# Sequence changes in a minibinder against a Brevibacterium flavodoxin domain-containing protein

The target was a flavodoxin domain-containing protein from Brevibacterium.

Target sequence, possibly a single domain: MPWHIVHSSKHGTARSYAEILAADLGTGAHPLADPAPAGAPVILVAPIYAGRIPGLAELRRRSGEPAAAVLVGLMPIDSSRRAEVARAHLGDTPVFQVPGRIRWAELGLRERVMMHTLGAITRLRRRRTATDEQFLALLGTDSGAVDPAALDPVRAWAERARR

Starting binder sequence: SRLRVFLKLLAFILAGDGDDDDDPVSRAIFFFFEYLFYASDGDGDDEEAEEDIERLFERYFARYARRQ

Co-folded model of the target and the binder:
């Protein structure tokens, strides 16, 4: 059976990674609404943030457990904490983390005001943590990009795991 | 909504401007930062993400409301 690559985003970074991975594996990328062929192995490509993996519950309901997950982390910070979140949701299912991107122009004016307000508060704190300094360094600065090379371990795994 | 989560975060910052070993304020700010960029990066699923993050912040705030 060919791989069924599923993404939980219509226009986001997860969709971009799903499209690249699908091309590398000679298959298509699909939104969650597309049913997987019976018995097809599924790879979920989804964001991970704030203790959740959007789309995982819906995937389970429609298609059962994914064979692997590719998780887009927006920040390089605390990849071990993201791994713990992934394990809590997915157990021993293979998980791969790929970098996300930060584009400030994609925020609306209201959201940019909120973020700069939090920046001002953070700068005024008497004691700032390493997390605070990382936040301040990212404030107002675009960073990251879709990194096709980050999918190399996923492709290698998928080729070995063919069923 | 995003505004409601933000106002809850501001209230948490004002109430919890502490010197805890854990420093939950820094983590809450960073969670909100991640949330906003994820919500802006997707199309059409913002309300579901907002509901989940509101529940996370509610659990987070309840944990620190007693100040053990």

All structures and outcomes below were computed predictions, not laboratory measurements.

## Candidate 1

Modelling the binder changes Phe6His, Phe37Tyr and Gly42Leu gave greatly impaired binding. In the parent sequence, the best design so far, Phe6 lay against target Met114, Thr117 and Leu118, and Phe37 against target Ile102, Trp104 and Leu107. More polar rings may have suited these largely hydrophobic patches poorly, but no reliable complex emerged to show this.

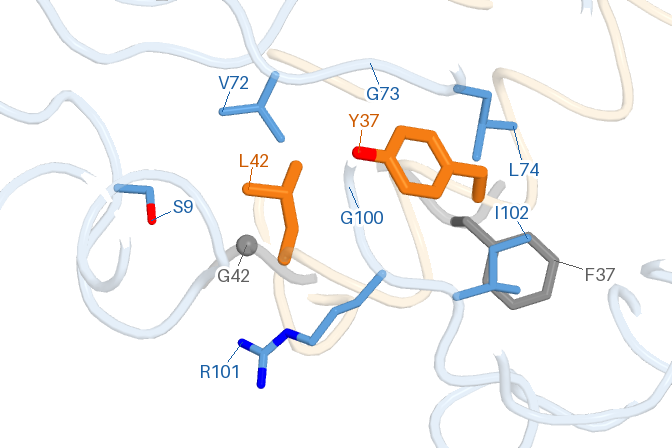
Phe37Tyr and Gly42Leu near target Ser9, Leu74 and Ile102, with old side chains gray, new ones orange and target residues blue. These views use one predicted model apiece and draw its polar contacts as dashes; a bond that most other predictions lack is treated as absent in the text.

## Candidate 2

Built from the parent sequence, the Arg27His, Phe32Met and Asp43Trp variant was predicted to be the weaker binder. His27 hydrogen-bonded to target Asp78 and Arg81, and loop residue Trp43 reached target Pro54. Losses apparently outweighed these gains: position 32 left target Met114 and Met115, and binder Asp41 released target Thr13 and Arg101.

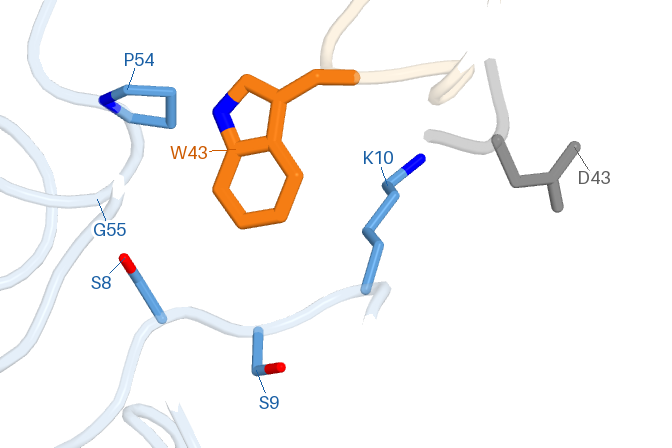
Asp43Trp near target Lys10 and Pro54, with the old binder overlaid on the new pose.

## Candidate 3

With Phe6Tyr, Ile13Tyr and Phe37Met, predicted binding weakened sharply. Two changes altered phenylalanines on hydrophobic patches, whereas Ile13, in the first helix, had only grazed target Leu118 and Ile121. The binder could not be placed reliably, leaving the cause unresolved.

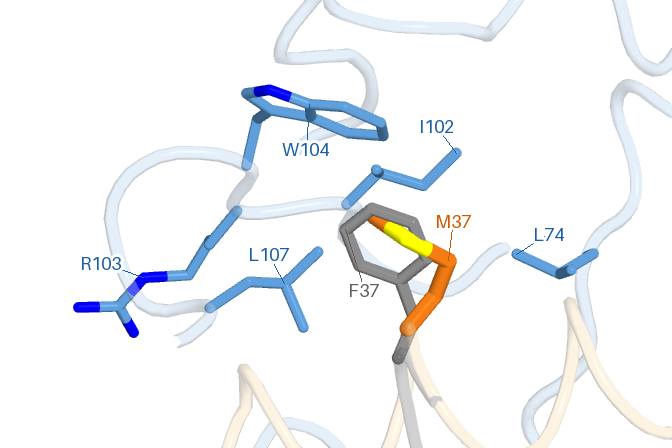
Phe37Met beside target Ile102, Trp104 and Leu107.

## Candidate 4

Phe6Met, Phe32Tyr, Leu36Met and Ile53Val were tested, and computed affinity worsened. Met36 added target Leu107, but Met6 lost target Thr117 and Leu118, Tyr32 lost target Met114, and Val53 made no lasting contact. Thinner coverage of this helical target surface may have contributed.

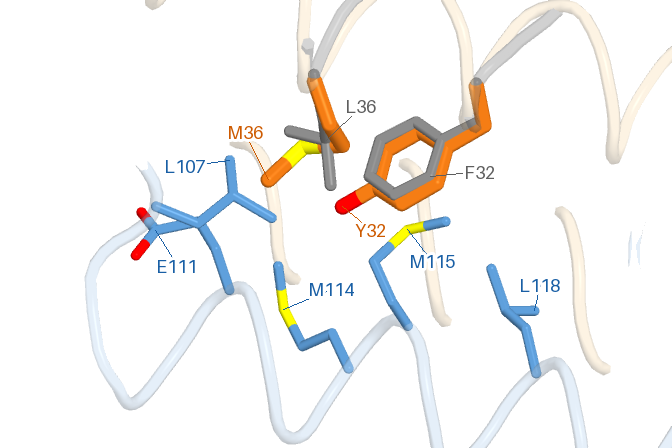
Leu36Met and Phe32Tyr near target Leu107, Met115 and Leu118.

## Candidate 5

Modelling Arg27Gln, Leu36Met and Ser40Gln, all in the second helix, gave improved binding. Arg27 had sat near the like-charged target Arg81, whereas neutral Gln27 hydrogen-bonded to it and to target Thr131. Positions 36 and 40 kept their partners, so relief of repulsion was a plausible explanation, though not an isolated one. All three changes were carried forward.

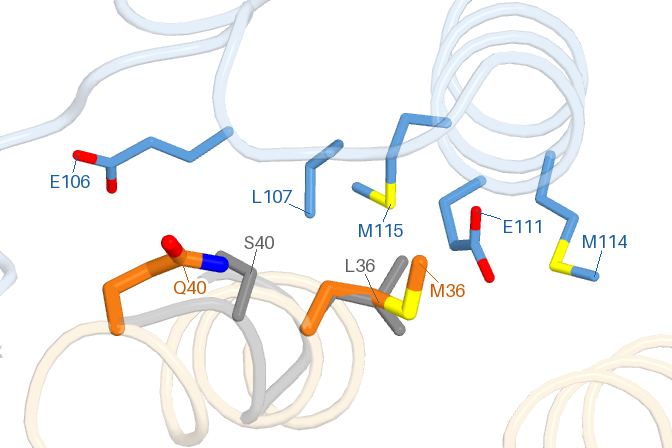
Leu36Met and Ser40Gln beside target Glu106, Glu111 and Met115.

## Candidate 6

The Gln27Met, Tyr38Met and Ala49Gln variant was predicted to bind far more weakly than the new parent sequence. Met27 could not keep the glutamine's hydrogen bonds, Met38 retained target Tyr49 but lost Pro54, and Gln49 found no stable partner. The binder also shifted, loosening its first helix from target Glu111, Met114 and Leu118.

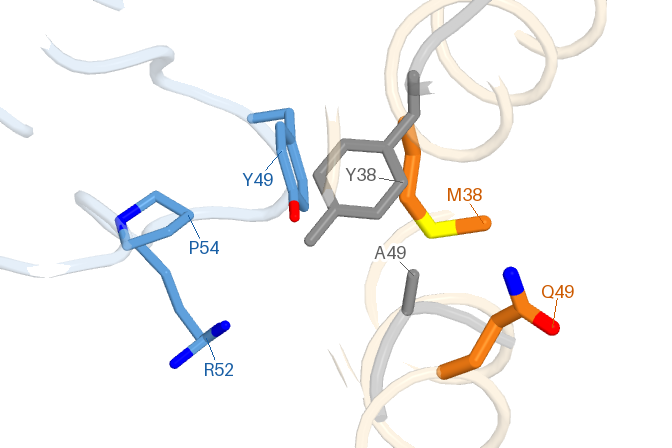
Tyr38Met and Ala49Gln near target Tyr49, Arg52 and Pro54.

## Candidate 7

With Phe6Tyr, Ser26Trp, Phe37Val and Gly42Leu, modelled binding fell steeply, and no dependable complex resulted. The small Ser26 had hydrogen-bonded to target Arg125, Thr129 and Asp132, a network that bulky tryptophan probably could not reproduce. Valine also offered less hydrophobic surface than Phe37.

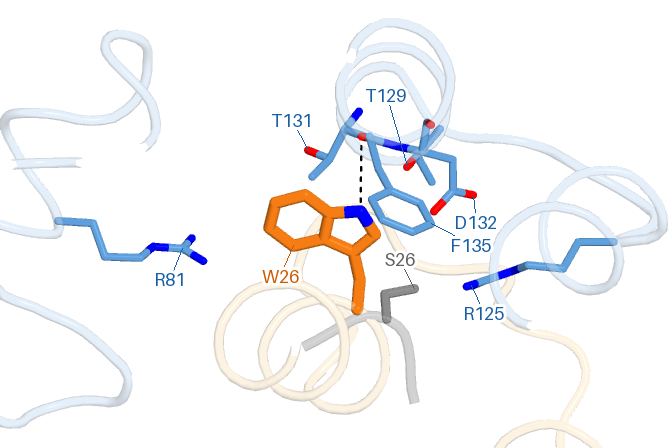
Ser26Trp among target Arg125, Thr129 and Asp132.

## Candidate 8

Arg2Ser, Phe31Asp and Phe37Met were tested, and predicted affinity was essentially maintained. Ser2 gave up a salt bridge to target Glu111, while Asp31 formed one with target Arg81. Met37 traded target Ile102 and Trp104 for Leu74, keeping Leu107. Gains and losses may have cancelled, and the parent sequence was retained.

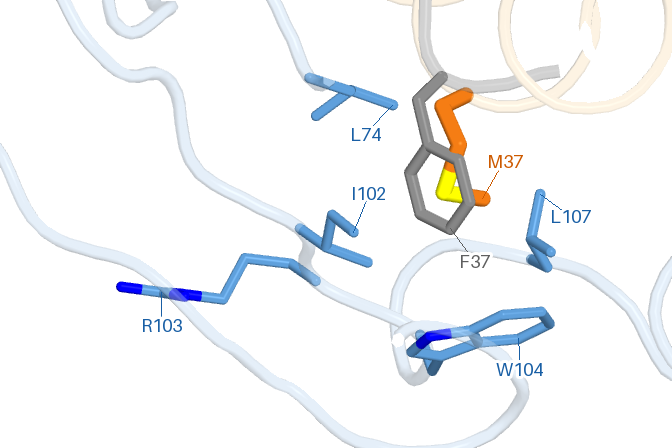
Phe37Met near target Leu74, Trp104 and Leu107.

## Candidate 9

Modelling Phe6Ser, Phe33Trp and Tyr38Phe gave severely impaired binding. Phe33 had nestled among target Ile102, Trp104, Met115, Phe135 and Leu138. Tryptophan may have crowded that pocket, and Ser6 removed a hydrophobic ring, but the new structure was too uncertain to confirm either cause.

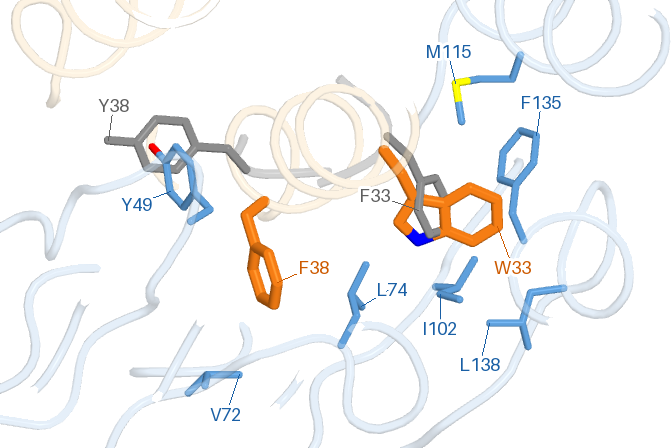
Phe33Trp and Tyr38Phe with target Tyr49, Met115 and Phe135.

## Candidate 10

The Phe32Ala, Glu34Arg and Phe37Met variant was predicted to be a much weaker binder, with no trustworthy placement. Alanine removed the ring that had covered target Met115 and Leu118. Glu34 had rested on target Tyr49, and reversing its charge may have been unfavorable against this arginine-rich site.

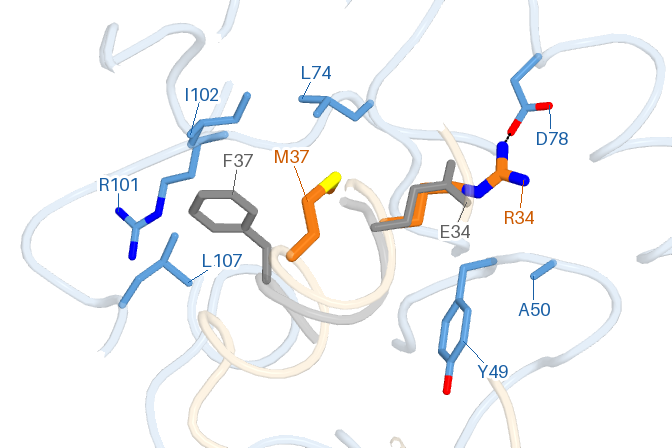
Phe37Met and Glu34Arg near target Tyr49, Arg101 and Leu107.

## Candidate 11

With Asp22Ile, Phe31Asp, Met36Ile and Asp41Glu, predicted binding improved. Asp31 paired with target Arg81, Ile36 added target Leu107, and Ile22 brushed target Arg125. Glu41 only skimmed the region around target Thr13, losing the aspartate's hydrogen bonds. Charge pairing and extra hydrophobic contact may together have compensated. All four changes entered the parent sequence.

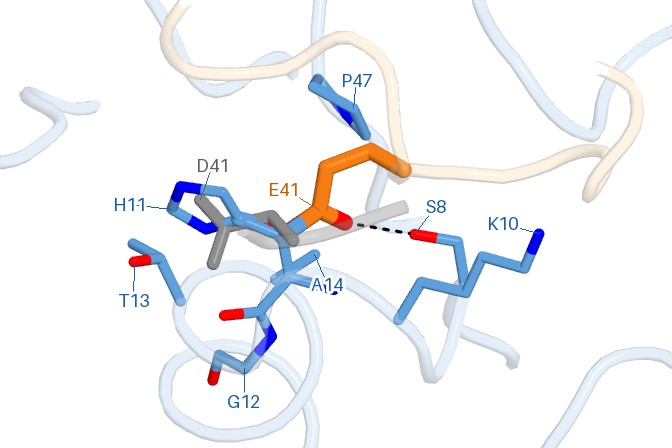
Asp41Glu near target Gly12 and Thr13, with the old binder overlaid on the new pose.

## Candidate 12

Asp23Glu, Asp52Glu and Ala62Glu were tested, and computed affinity stayed about level. The longer Glu23 hydrogen-bonded to target Thr131, while binder Glu52 touched target Arg52 without the former salt bridge. Position 62 remained out of steady contact. None of the changes was kept.

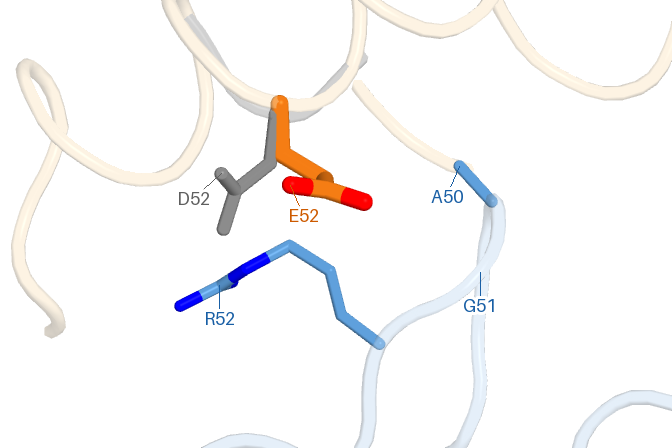
Asp52Glu beside target Ala50 and Arg52.

## Candidate 13

Modelling Gly16Ala, Asp52Glu and Ile53Met gave improved binding. In the third helix, Glu52 preserved the salt bridge to target Arg52, and Met53 stayed against target Ala50. Binder Asp20 gained a backbone hydrogen bond to target Arg127, while binder Leu56 left target Ala50. These contacts did not clearly explain the gain; Ala16, with no target partner, may have stabilized the first helix. All three changes were adopted.

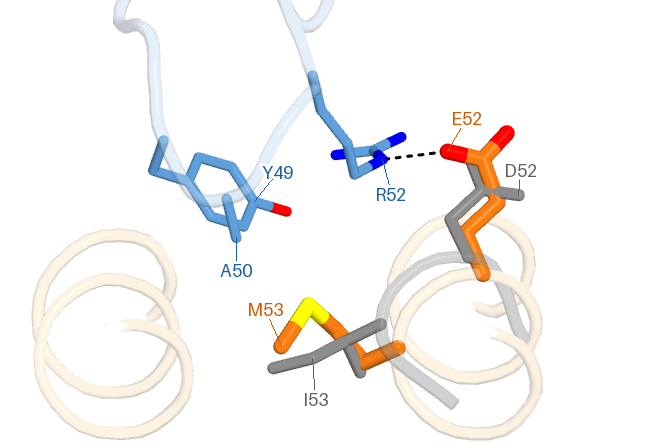
Asp52Glu and Ile53Met near target Tyr49, Ala50 and Arg52.

## Candidate 14

The Phe6Leu, Ile22Phe and Tyr38His variant was predicted to bind neither more strongly nor more weakly than the parent sequence, which was retained. Leu6 still covered target Met114 and Leu118, suggesting that an aliphatic side chain could serve there. His38 kept target Pro47 and Tyr49 and exchanged Pro54 for Leu74, while Phe22 lost hold of the target loop around Arg127.

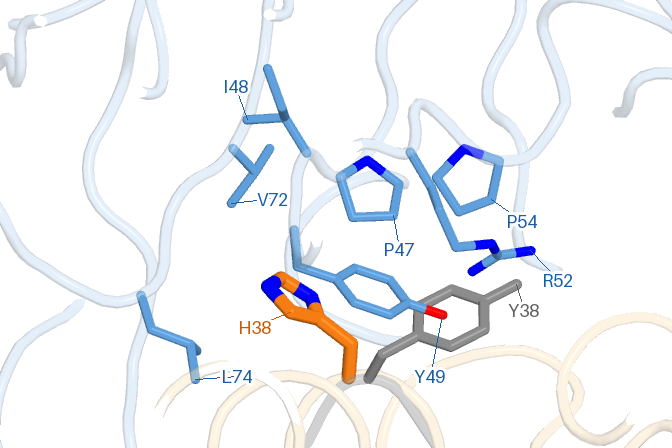
Tyr38His among target Pro47, Tyr49 and Leu74.

## Candidate 15

With Asp20Lys, Asp23Glu, Glu48Leu and Met53Val, modelled binding held steady. Lys20 lost the backbone bond to target Arg127, and the shorter Val53 drew back from target Ala50. In possible compensation, Glu23 bonded to target Thr131 and binder Leu56 returned to target Ala50. Position 48 stayed uninvolved, and the parent sequence was kept.

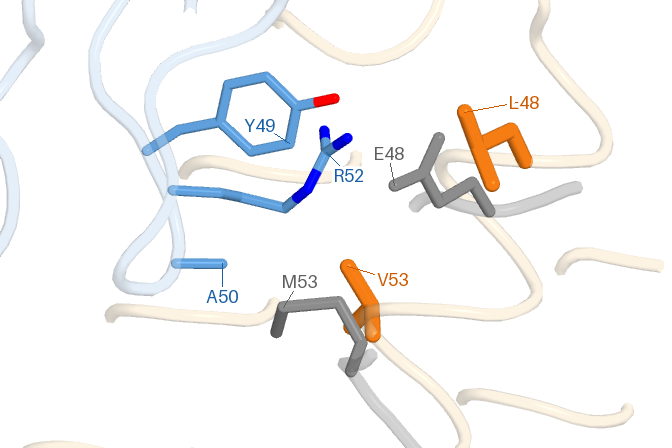
Met53Val and Glu48Leu with target Tyr49, Ala50 and Arg52.

## Candidate 16

Phe6Pro, Gln40His and Glu52Val were tested, and predicted affinity worsened greatly. Pro6 kept only target Met114, and binder Arg2 and Leu3 lost their contacts, consistent with proline disturbing the first helix. His40 lacked the hydrogen bonds to target Glu106 and the Arg103 backbone, and uncharged Val52 could not pair with target Arg52.

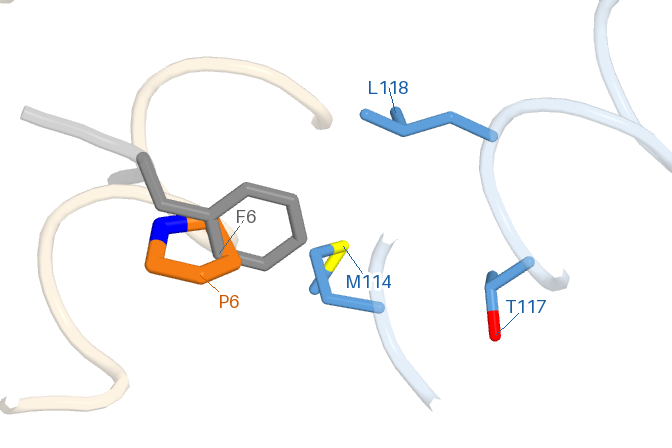
Phe6Pro beside target Met114, Thr117 and Leu118.

## Candidate 17

Modelling Phe32Leu, Ile36Leu and Glu41Asp gave essentially unaltered binding. Leu32 kept only target Met115, and Leu36 lost target Leu107. In the current parent sequence, Glu41 had engaged target Thr13 and Arg101; the shorter Asp41 retained the Thr13 hydrogen bonds but not the salt bridge. A new bridge from binder Asp46 to target Arg52 may have offset these losses. The changes were not adopted.

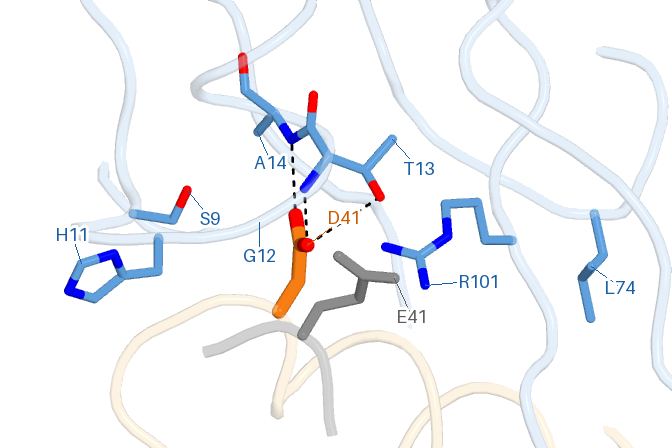
Glu41Asp near target Gly12, Thr13 and Arg101.

## The best design and what the predictions favored

Candidate 13 was the best overall: SRLRVFLKLLAFILAADGDDDIDPVSQAIFDFFEYIFYAQEGDGDDEEAEEEMERLFERYFARYARRQ

It carried Gly16Ala, Asp22Ile, Arg27Gln, Phe31Asp, Leu36Ile, Ser40Gln, Asp41Glu, Asp52Glu and Ile53Met. It was predicted to bind far better than the starting design, with a confidently modelled interface.

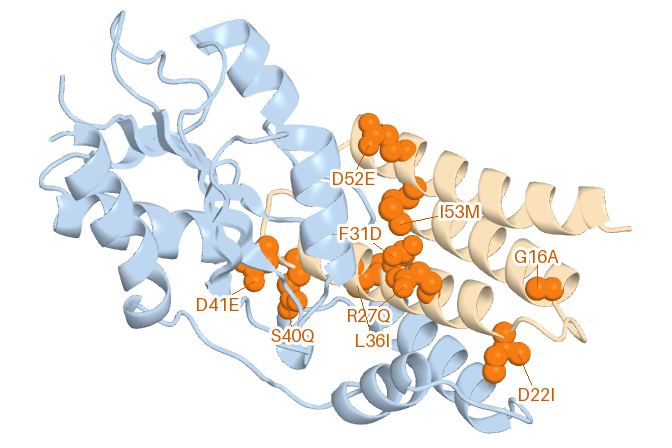
The final complex, with the target pale blue, the binder pale orange and side chains differing from the start as orange spheres.

The predictions favored a hydrophobic face on the binder's second helix, where Ile29, Phe30, Phe32, Phe33, Ile36 and Phe37 covered target Met75, Ile102, Trp104, Leu107, Met115, Leu118 and Phe135. In the first helix, position 6 appeared to need a nonpolar side chain, phenylalanine or leucine, reaching both target Met114 and Leu118.

Around this core, the favored side chains were polar. Acidic residues at binder positions 31, 34 and 52 faced target Arg81, Arg82 and Arg52, and either acid at 41 could bond to target Thr13. Binder Ser26, Gln27 and Gln40 supplied neutral polar contacts.

The predictions argued against proline or polar residues at binder position 6, tryptophan at 26 or 33, alanine at 32, leucine at 42, and arginine at 27 or 34. Because every candidate combined several changes, each single-position preference remained an inference.